The target is citrate lyase holo-[acyl-carrier protein] synthase from Anaeromyxobacter: MAPSSTPYEESKGSILAARDARQAEMDRHLGAGALVLAVSLGIPGAEKTPPGAVALFAWAVGQVLEAFPGARLLHSCSDALGPFALFAAPASPAEAKARCVGIEASCPAARLVDLDVYSPRGASIDRASLQLPPRTCLCCEQPARECICLGRHGFPEIVARARALLAGLGS

The starting design is a 65-residue minibinder: MTHEEEFKKAKERLNRLLFYDIDIFNSPEVRFMQKLLLAIENGEISSKEQKDEIIEFMKRDYGLR

The predicted pose of the binder on its target:
Amino acid sequence: MAPSSTPYEESKGSILAARDARQAEMDRHLGAGALVLAVSLGIPGAEKTPPGAVALFAWAVGQVLEAFPGARLLHSCSDALGPFALFAAPASPAEAKARCVGIEASCPAARLVDLDVYSPRGASIDRASLQLPPRTCLCCEQPARECICLGRHGFPEIVARARALLAGLGS
Amino acid sequence: MTHEEEFKKAKERLNRLLFYDIDIFNSPEVRFMQKLLLAIENGEISSKEQKDEIIEFMKRDYGLR
């Protein structure tokens, strides 16, 4: 008899479906002449909306609205990856990316916030385009890509660090 | 390392990308491989060729050697 499903195994399908649905919704708005901002959370683990996540997302949306006067909400939802929103904003791509990087660096919990910028033609604007270093690991000073690929930190350690960051937001 | 051990290592790395929810791994190619792995785990497919595709993807792009 096949082994029983675990919460991780049950969540894989819904996580993948949410990624596809988010991409499909973004594709409805990208490349139509407006600069698009995507607001999402990068929460490690199977549970994508742990305690504090909704408050962090609300904080991030507030920061976006303050940094981008005239931003318009294009879409918002909650799915297996947690809360998500898309905005159109009146800013140049480089200026928008710089402001978003600033928000992501403005407090420890913001490390769990992903603010993505897409040009009026639909191109993603990354940190490298501003000659900025990649984001570091949640648990150390190494680039996150390296730590994830090499498995330098155990999964429970990464999840615990994220939960500590979320808990610190309300302080 | 046996084929089963190579696949287990590739699977563990690919699952890390799925559960870390980080932009640098959110690409159509990675999503395709994660869906392929899910289909294998659910018993929907079981070919050696599809397991080999995952192994080679993880070796080429993500440090599995």

The site includes a target helix bearing Lys12, Ile15, Leu16 and Arg19, a loop around Gly45, strand residues Asp114 and Asp116, and a helical region from Ala144 to Ile158. The binder meets it mainly with its first two helices and the loop between them. All structures and binding outcomes here are computed, not measured. Each variant is compared with the parent sequence, the best design up to that point.

The first variant combines D21Y, I22F and K35F, and is predicted to bind far worse. Aromatic rings replace the binder's salt bridges from Asp21 to target Arg19 and from Lys35 to target Asp20, along with Ile22's packing on target Ile148. No reliable pose emerges to show which loss matters.

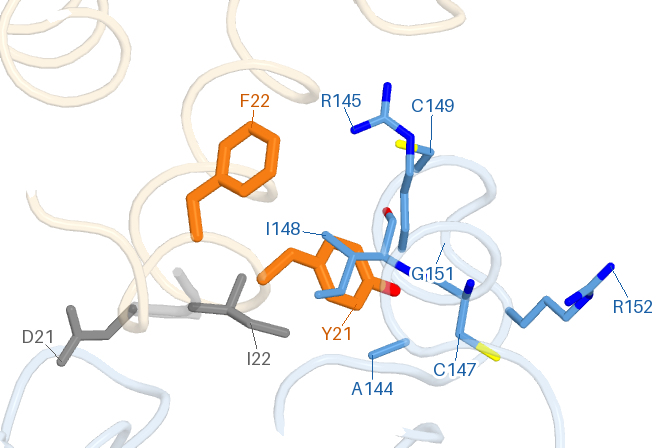
D21Y and I22F laid onto the parent's pose near target Arg145 and Ile148, with old side chains gray, new ones orange and target residues blue. Each close-up shows one of several predicted models, with close polar atoms joined by dashes; the discussion ignores those that don't recur across predictions.

With R16H and L38A, predicted binding is greatly reduced, and the placement becomes uncertain. Binder Arg16 hydrogen-bonds to the backbone of target Ile148 and Cys149, which a shorter histidine may not reach. Alanine also trims binder Leu38, which rests on target Lys12.

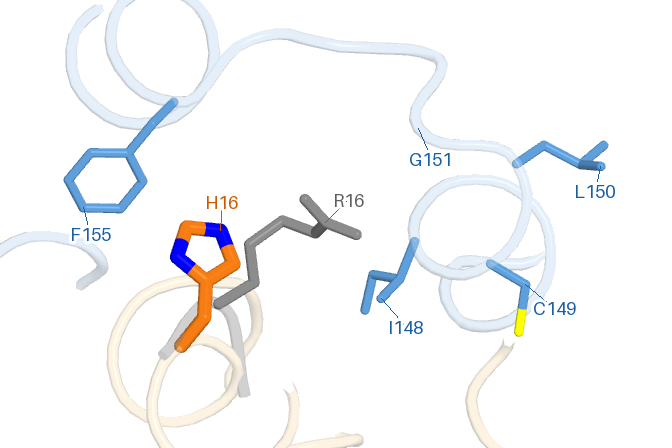
R16H beside target Ile148, Cys149 and Gly151.

F19V, Q34M and Y62Q together are predicted to be very harmful, again leaving no dependable pose. Binder Phe19 nestles among target Tyr8, Lys12, Ile15, Gly45, Ala46 and Phe155, a space valine probably underfills. The parent's Gln34 and Tyr62 touch target Leu16 and Arg145, respectively, so those changes could contribute.

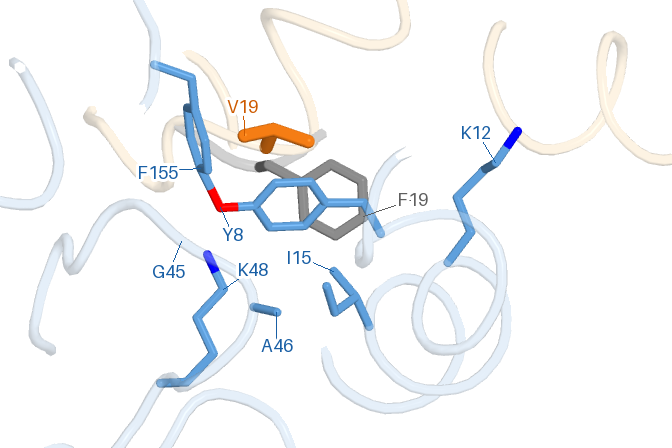
F19V among target Tyr8, Ile15 and Phe155.

A variant with N15D and Q34E is predicted to bind better. Binder position 15 upgrades a hydrogen bond with target Lys12 to a salt bridge, while position 34 trades packing on target Leu16 for a salt bridge with Arg19. Acids plausibly suit this helix's basic side chains, though binder Asp21 loses its own bridge to Arg19. This becomes the parent sequence.

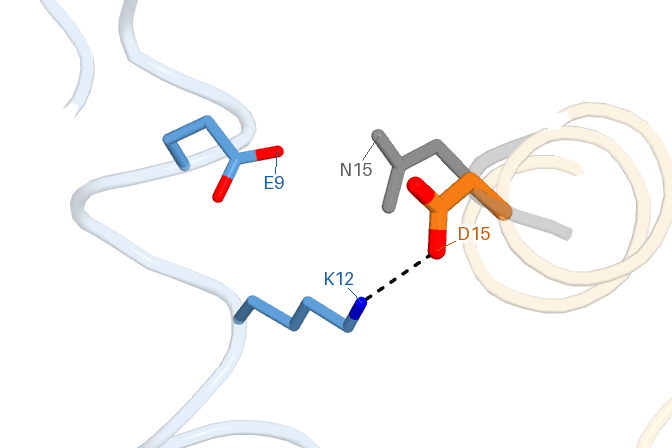
N15D beside target Glu9 and Lys12.

For Y20G, D21P and F25L, the predicted effect is strongly negative, and the complex cannot be placed with confidence. Glycine removes the binder's Tyr20 ring from target Leu138, Ala144, Ile148 and Ile158, plus a hydrogen bond to the Leu138 backbone. That looks costlier than replacing binder Asp21, near like-charged target Asp114, or the now lightly engaged Phe25.

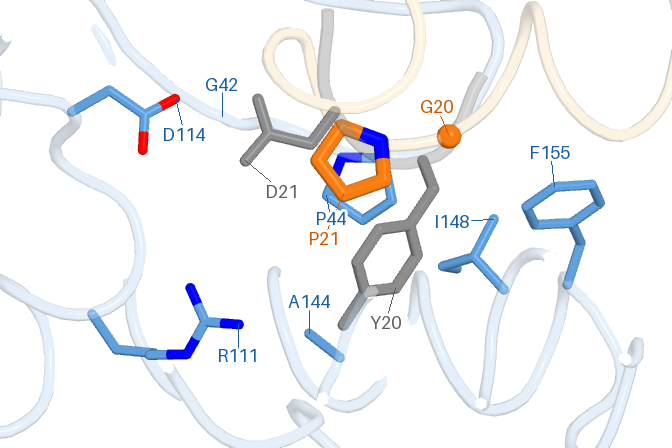
Y20G and D21P near target Asp114, Ala144 and Ile148.

Pairing R16Q with F19V makes a design much less likely to bind, by the model. The pose moves, and binder Gln16 lacks arginine's hydrogen bonds to the target backbone. Binder Val19 keeps its main-chain bonds but loses target Lys12, Ile15, Ala46 and Phe155, suggesting that those bonds alone are insufficient.

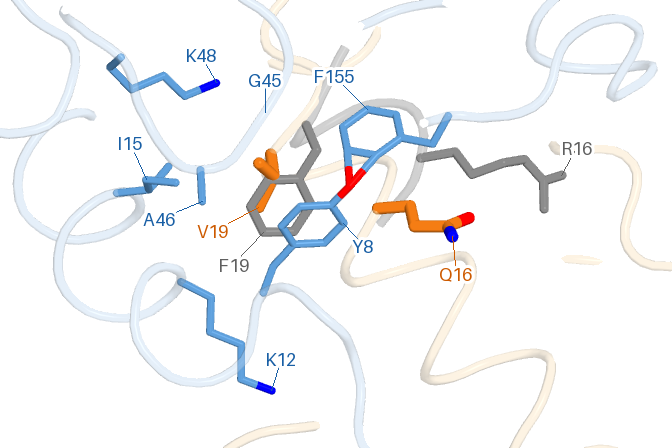
F19V and R16Q, with target Tyr8, Gly45 and Phe155.

F19W with L64W leaves predicted binding essentially unchanged. Binder Trp19 keeps phenylalanine's packing partners and reaches target Pro3 and Ser11, but loses the backbone bond to target Lys48. Binder position 64 only grazes the target either way. The pocket seems to accept a larger ring, but the parent stays.

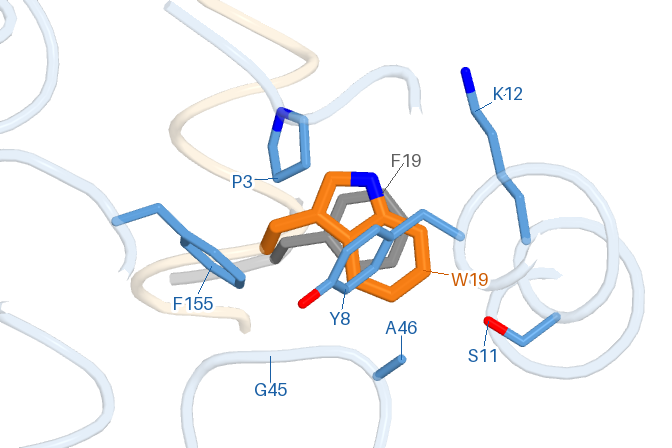
F19W among target Pro3, Tyr8, Ser11 and Phe155.

The combination D21P, I24E and F25L is predicted to bind far worse, with no trustworthy pose. Proline restricts the binder loop, glutamate replaces an isoleucine lying on target Arg145, and leucine replaces a ring that only brushes target Leu16 and Arg19. These contacts offer no clear explanation.

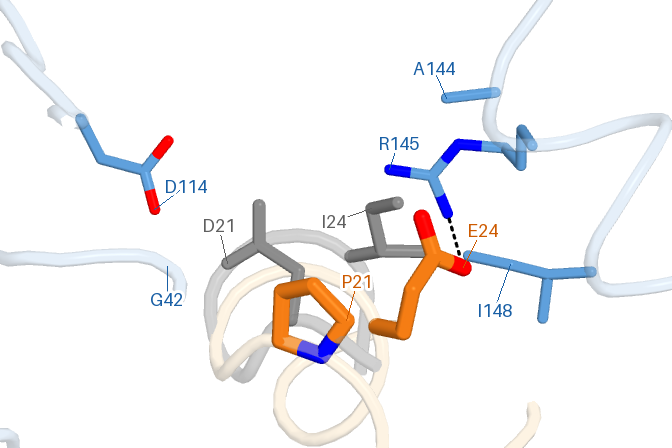
I24E and D21P near target Asp114 and Arg145.

Predicted binding is reduced by F19Y and E34A. Binder Tyr19 loses packing on target Lys12 and Ile15, perhaps because its hydroxyl fits the largely nonpolar pocket poorly. Binder Ala34 touches target Leu16 but gives up the Arg19 salt bridge. Salt bridges gained elsewhere apparently do not compensate.

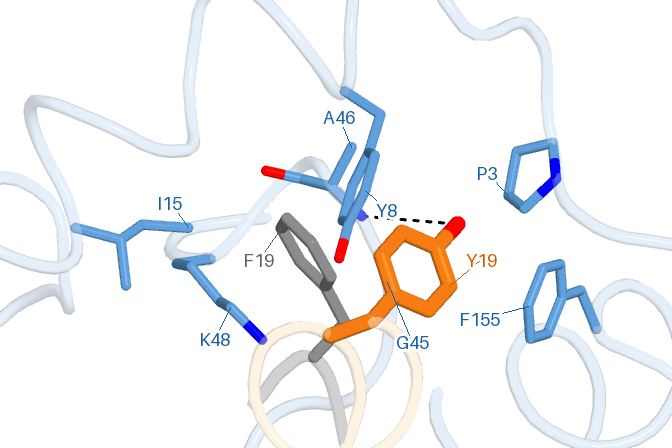
F19Y among target Tyr8, Ile15 and Phe155.

K11F, I22M and L64K have a large negative predicted effect, and no convincing pose results. In the parent, binder Lys11 sits near like-charged target Lys12, Ile22 packs against target Arg19 and Leu81, and Leu64 skims target Cys149. The size of the drop is not evident from these contacts.

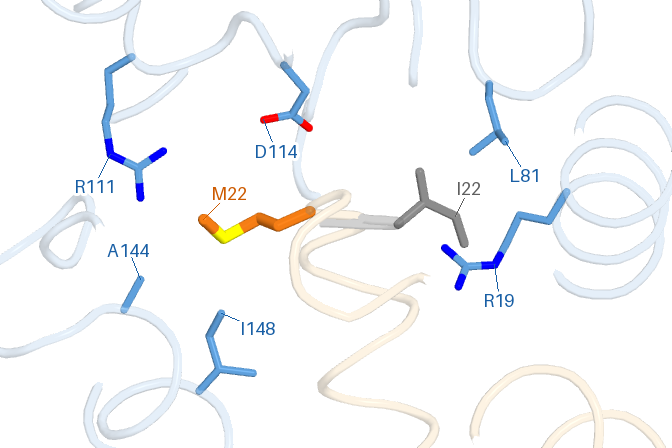
I22M near target Arg19 and Leu81.

A variant carrying F19L, F25L and L64M is predicted to bind much worse. Binder Leu19 misses target Lys12 and Ile15, Leu25 settles on target Arg19, and Met64 has no steady partner. As the pose shifts, binder Arg16 loses its bonds to the target backbone, so the damage may extend beyond the substituted positions.

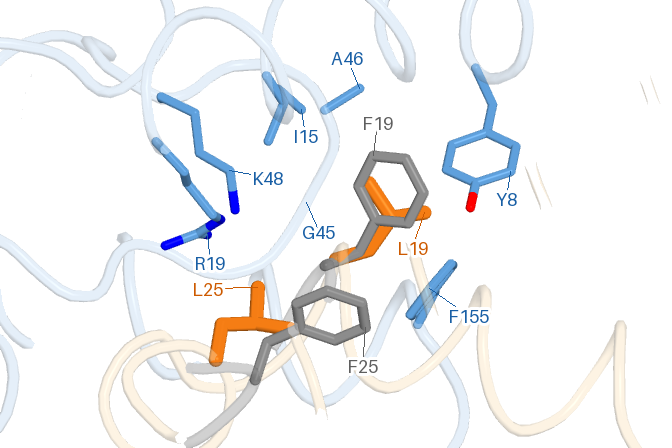
F19L and F25L, with target Tyr8, Arg19 and Phe155.

L18F, E34M and R65A are predicted to be harmful. Binder Phe18 keeps leucine's contacts and adds target Arg19, but Met34 exchanges the Arg19 salt bridge for packing on target Lys12, and Ala65 loses a faint touch on target Cys149. The binder repositions and its Tyr20 leaves target Leu138, which may outweigh the added packing.

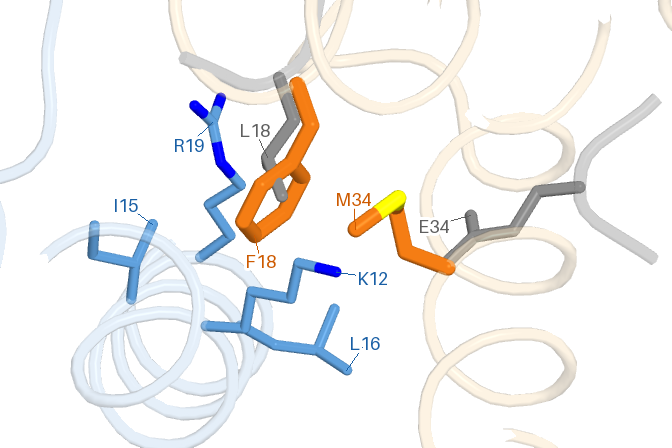
L18F and E34M beside target Lys12, Leu16 and Arg19.

With R16Q, E29Y and V30M, the design is far less likely to bind, by the model. The pose changes, and binder Gln16 again fails to bond to the target backbone. Binder positions 29 and 30 both leave target Arg145, costing Glu29's salt bridge. The repeated pattern points to Arg16, though it is never changed alone.

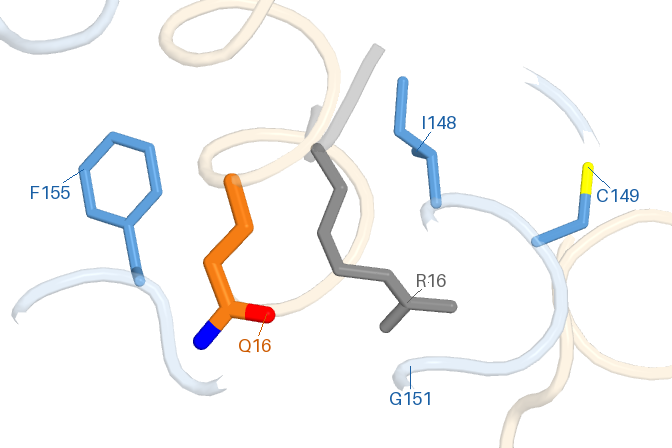
R16Q beside target Ile148, Cys149 and Phe155.

Predicted binding is improved by L17M, D21P and D23S. Binder Asp21 and Asp23 both lay near target Asp114, so removing their charges probably relieves repulsion. In an adjusted pose, Pro21 packs on target Gly42, Ile43, Lys48 and Leu81, while Ser23 hydrogen-bonds with target Asp114 and Asp116. Binder Met17 keeps target Cys149 but loses Ile148.

This is the new parent sequence. It shows that proline can fit at position 21; both earlier D21P variants also carried F25L.

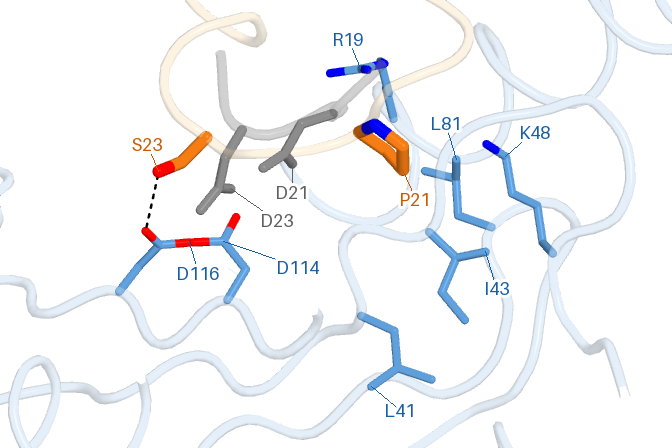
D21P and D23S near target Ile43, Asp114 and Asp116.

The substitutions K11E, L18Y and E41R are predicted to be severely harmful. Binder Glu11 finds no steady partner, Tyr18 loses target Ile15 and a backbone bond to Arg19, and the pose shifts. Binder Arg41 forfeits a salt bridge with target Lys12, as expected when an acid becomes a base.

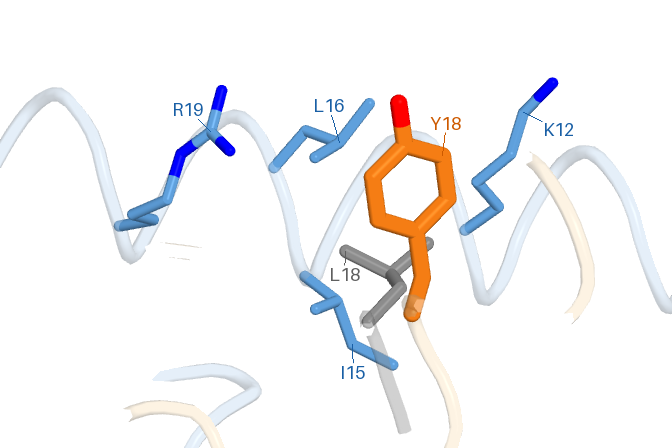
L18Y beside target Lys12, Ile15, Leu16 and Arg19.

F19L with F25D sharply reduces predicted binding. Binder Leu19 once more fails to reach target Lys12 and Ile15. In this parent, binder Phe25 lies against target Arg145 and Ile148, and aspartate makes no lasting contact in its place, despite being opposite in charge to arginine. Both missing rings may matter.

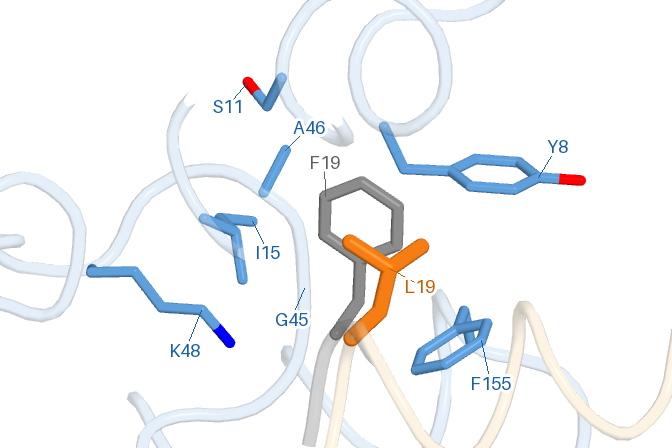
F19L among target Tyr8, Ile15 and Phe155.

A variant with I22L, I24E and E34Q is more likely to bind, by the model. Binder position 22 moves from target Arg135 to Ala144 and Arg145, and binder Tyr20 regains target Ala144, Ile158 and its bond to Leu138, suggesting a better-seated loop. Binder Glu24 packs on target Arg145 as isoleucine did, without a salt bridge.

Binder Glu34 had already lost its bridge, and the restored glutamine rests on target Leu16 just as it did. All three substitutions enter the parent sequence.

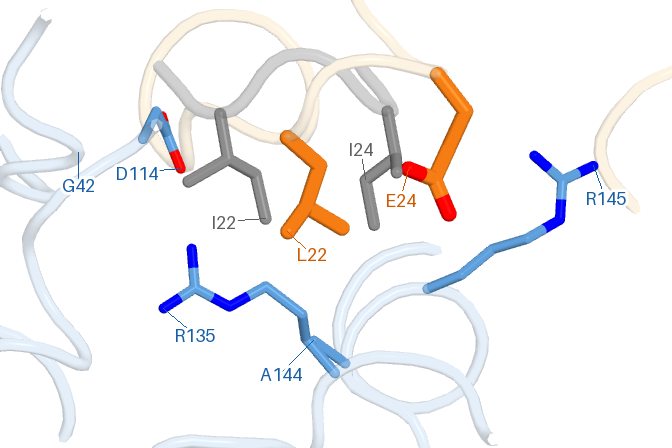
I22L and I24E near target Arg135, Ala144 and Arg145.

E12A, N42R and K51R are predicted to be harmless, with no clear gain, so the parent is kept. Binder position 12 loses a fleeting contact with target Ala2, Arg42 just brushes target Gly13, and position 51 stays unengaged. Such peripheral positions seem to have little influence.

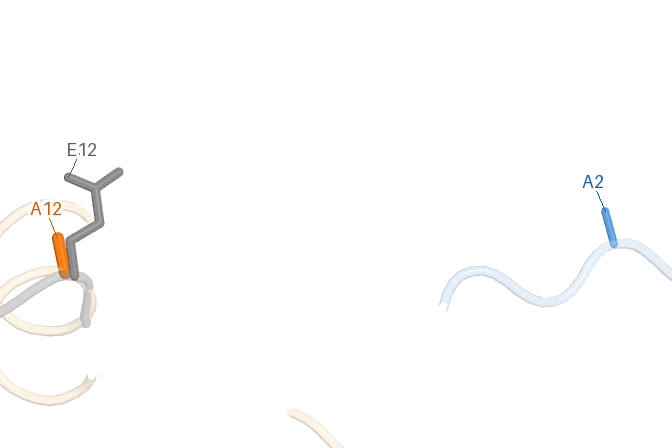
E12A beside target Ala2.

For R13F, Y20N and E41V, the predicted effect is negative. Binder Phe13 still packs on target Cys149 but cannot donate arginine's hydrogen bond. The smaller Asn20 loses target Leu138, Ala144 and Ile158, and binder Val41 drops the salt bridge with target Lys12. Each loss could contribute.

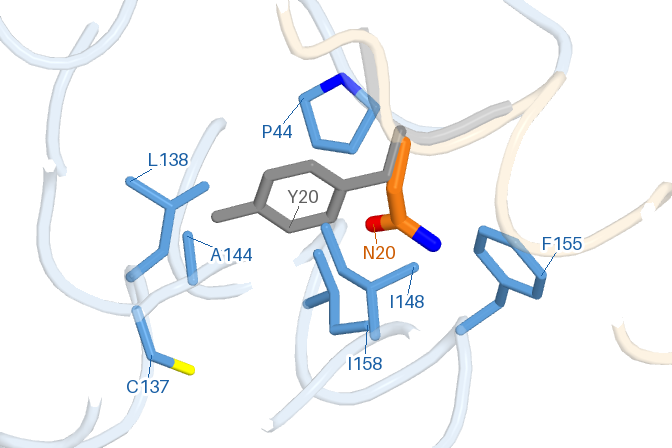
Y20N among target Leu138, Ile148 and Phe155.

The best design carries N15D, L17M, D21P, I22L, D23S and I24E, with position 34 back to glutamine. It has a confidently modelled interface and is predicted to bind far better than the start: MTHEEEFKKAKERLDRMLFYPLSEFNSPEVRFMQKLLLAIENGEISSKEQKDEIIEFMKRDYGLR

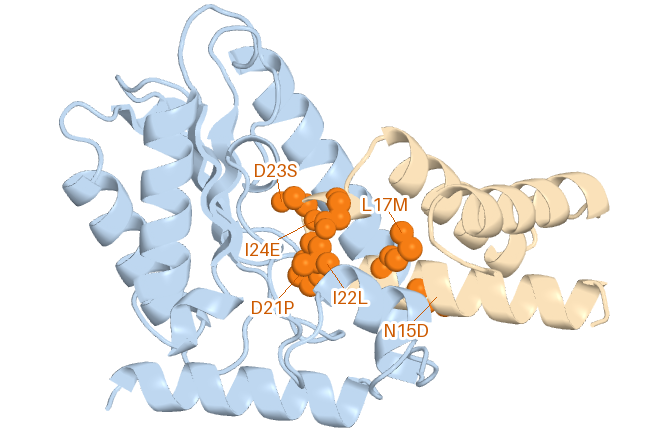
The final complex, with the target pale blue, the binder pale orange and side chains that differ from the start as orange spheres.

Because substitutions came in groups, the lessons for single positions are inferences. The predictions favor a binder built around Arg16, Phe19 and Tyr20. Arginine at 16 reaches the backbone of target Ile148 and Cys149, supported by binder Arg13. Phenylalanine or tryptophan at 19 fills the pocket around target Tyr8, Ile15 and Phe155. Tyrosine at 20 combines packing on target Ile148 and Ile158 with a hydrogen bond to Leu138.

Around this core, the predictions favor binder Leu18 against target Ile15 and Leu16, Leu22 and Phe25 against target Arg145, and acids at binder positions 15 and 41 facing target Lys12. Near target Asp114 and Asp116, they prefer uncharged binder residues such as Pro21 and Ser23. They argue against acids at those two positions, shorter side chains at 16 or 20, valine, leucine or tyrosine at 19, and losing the ring at 25.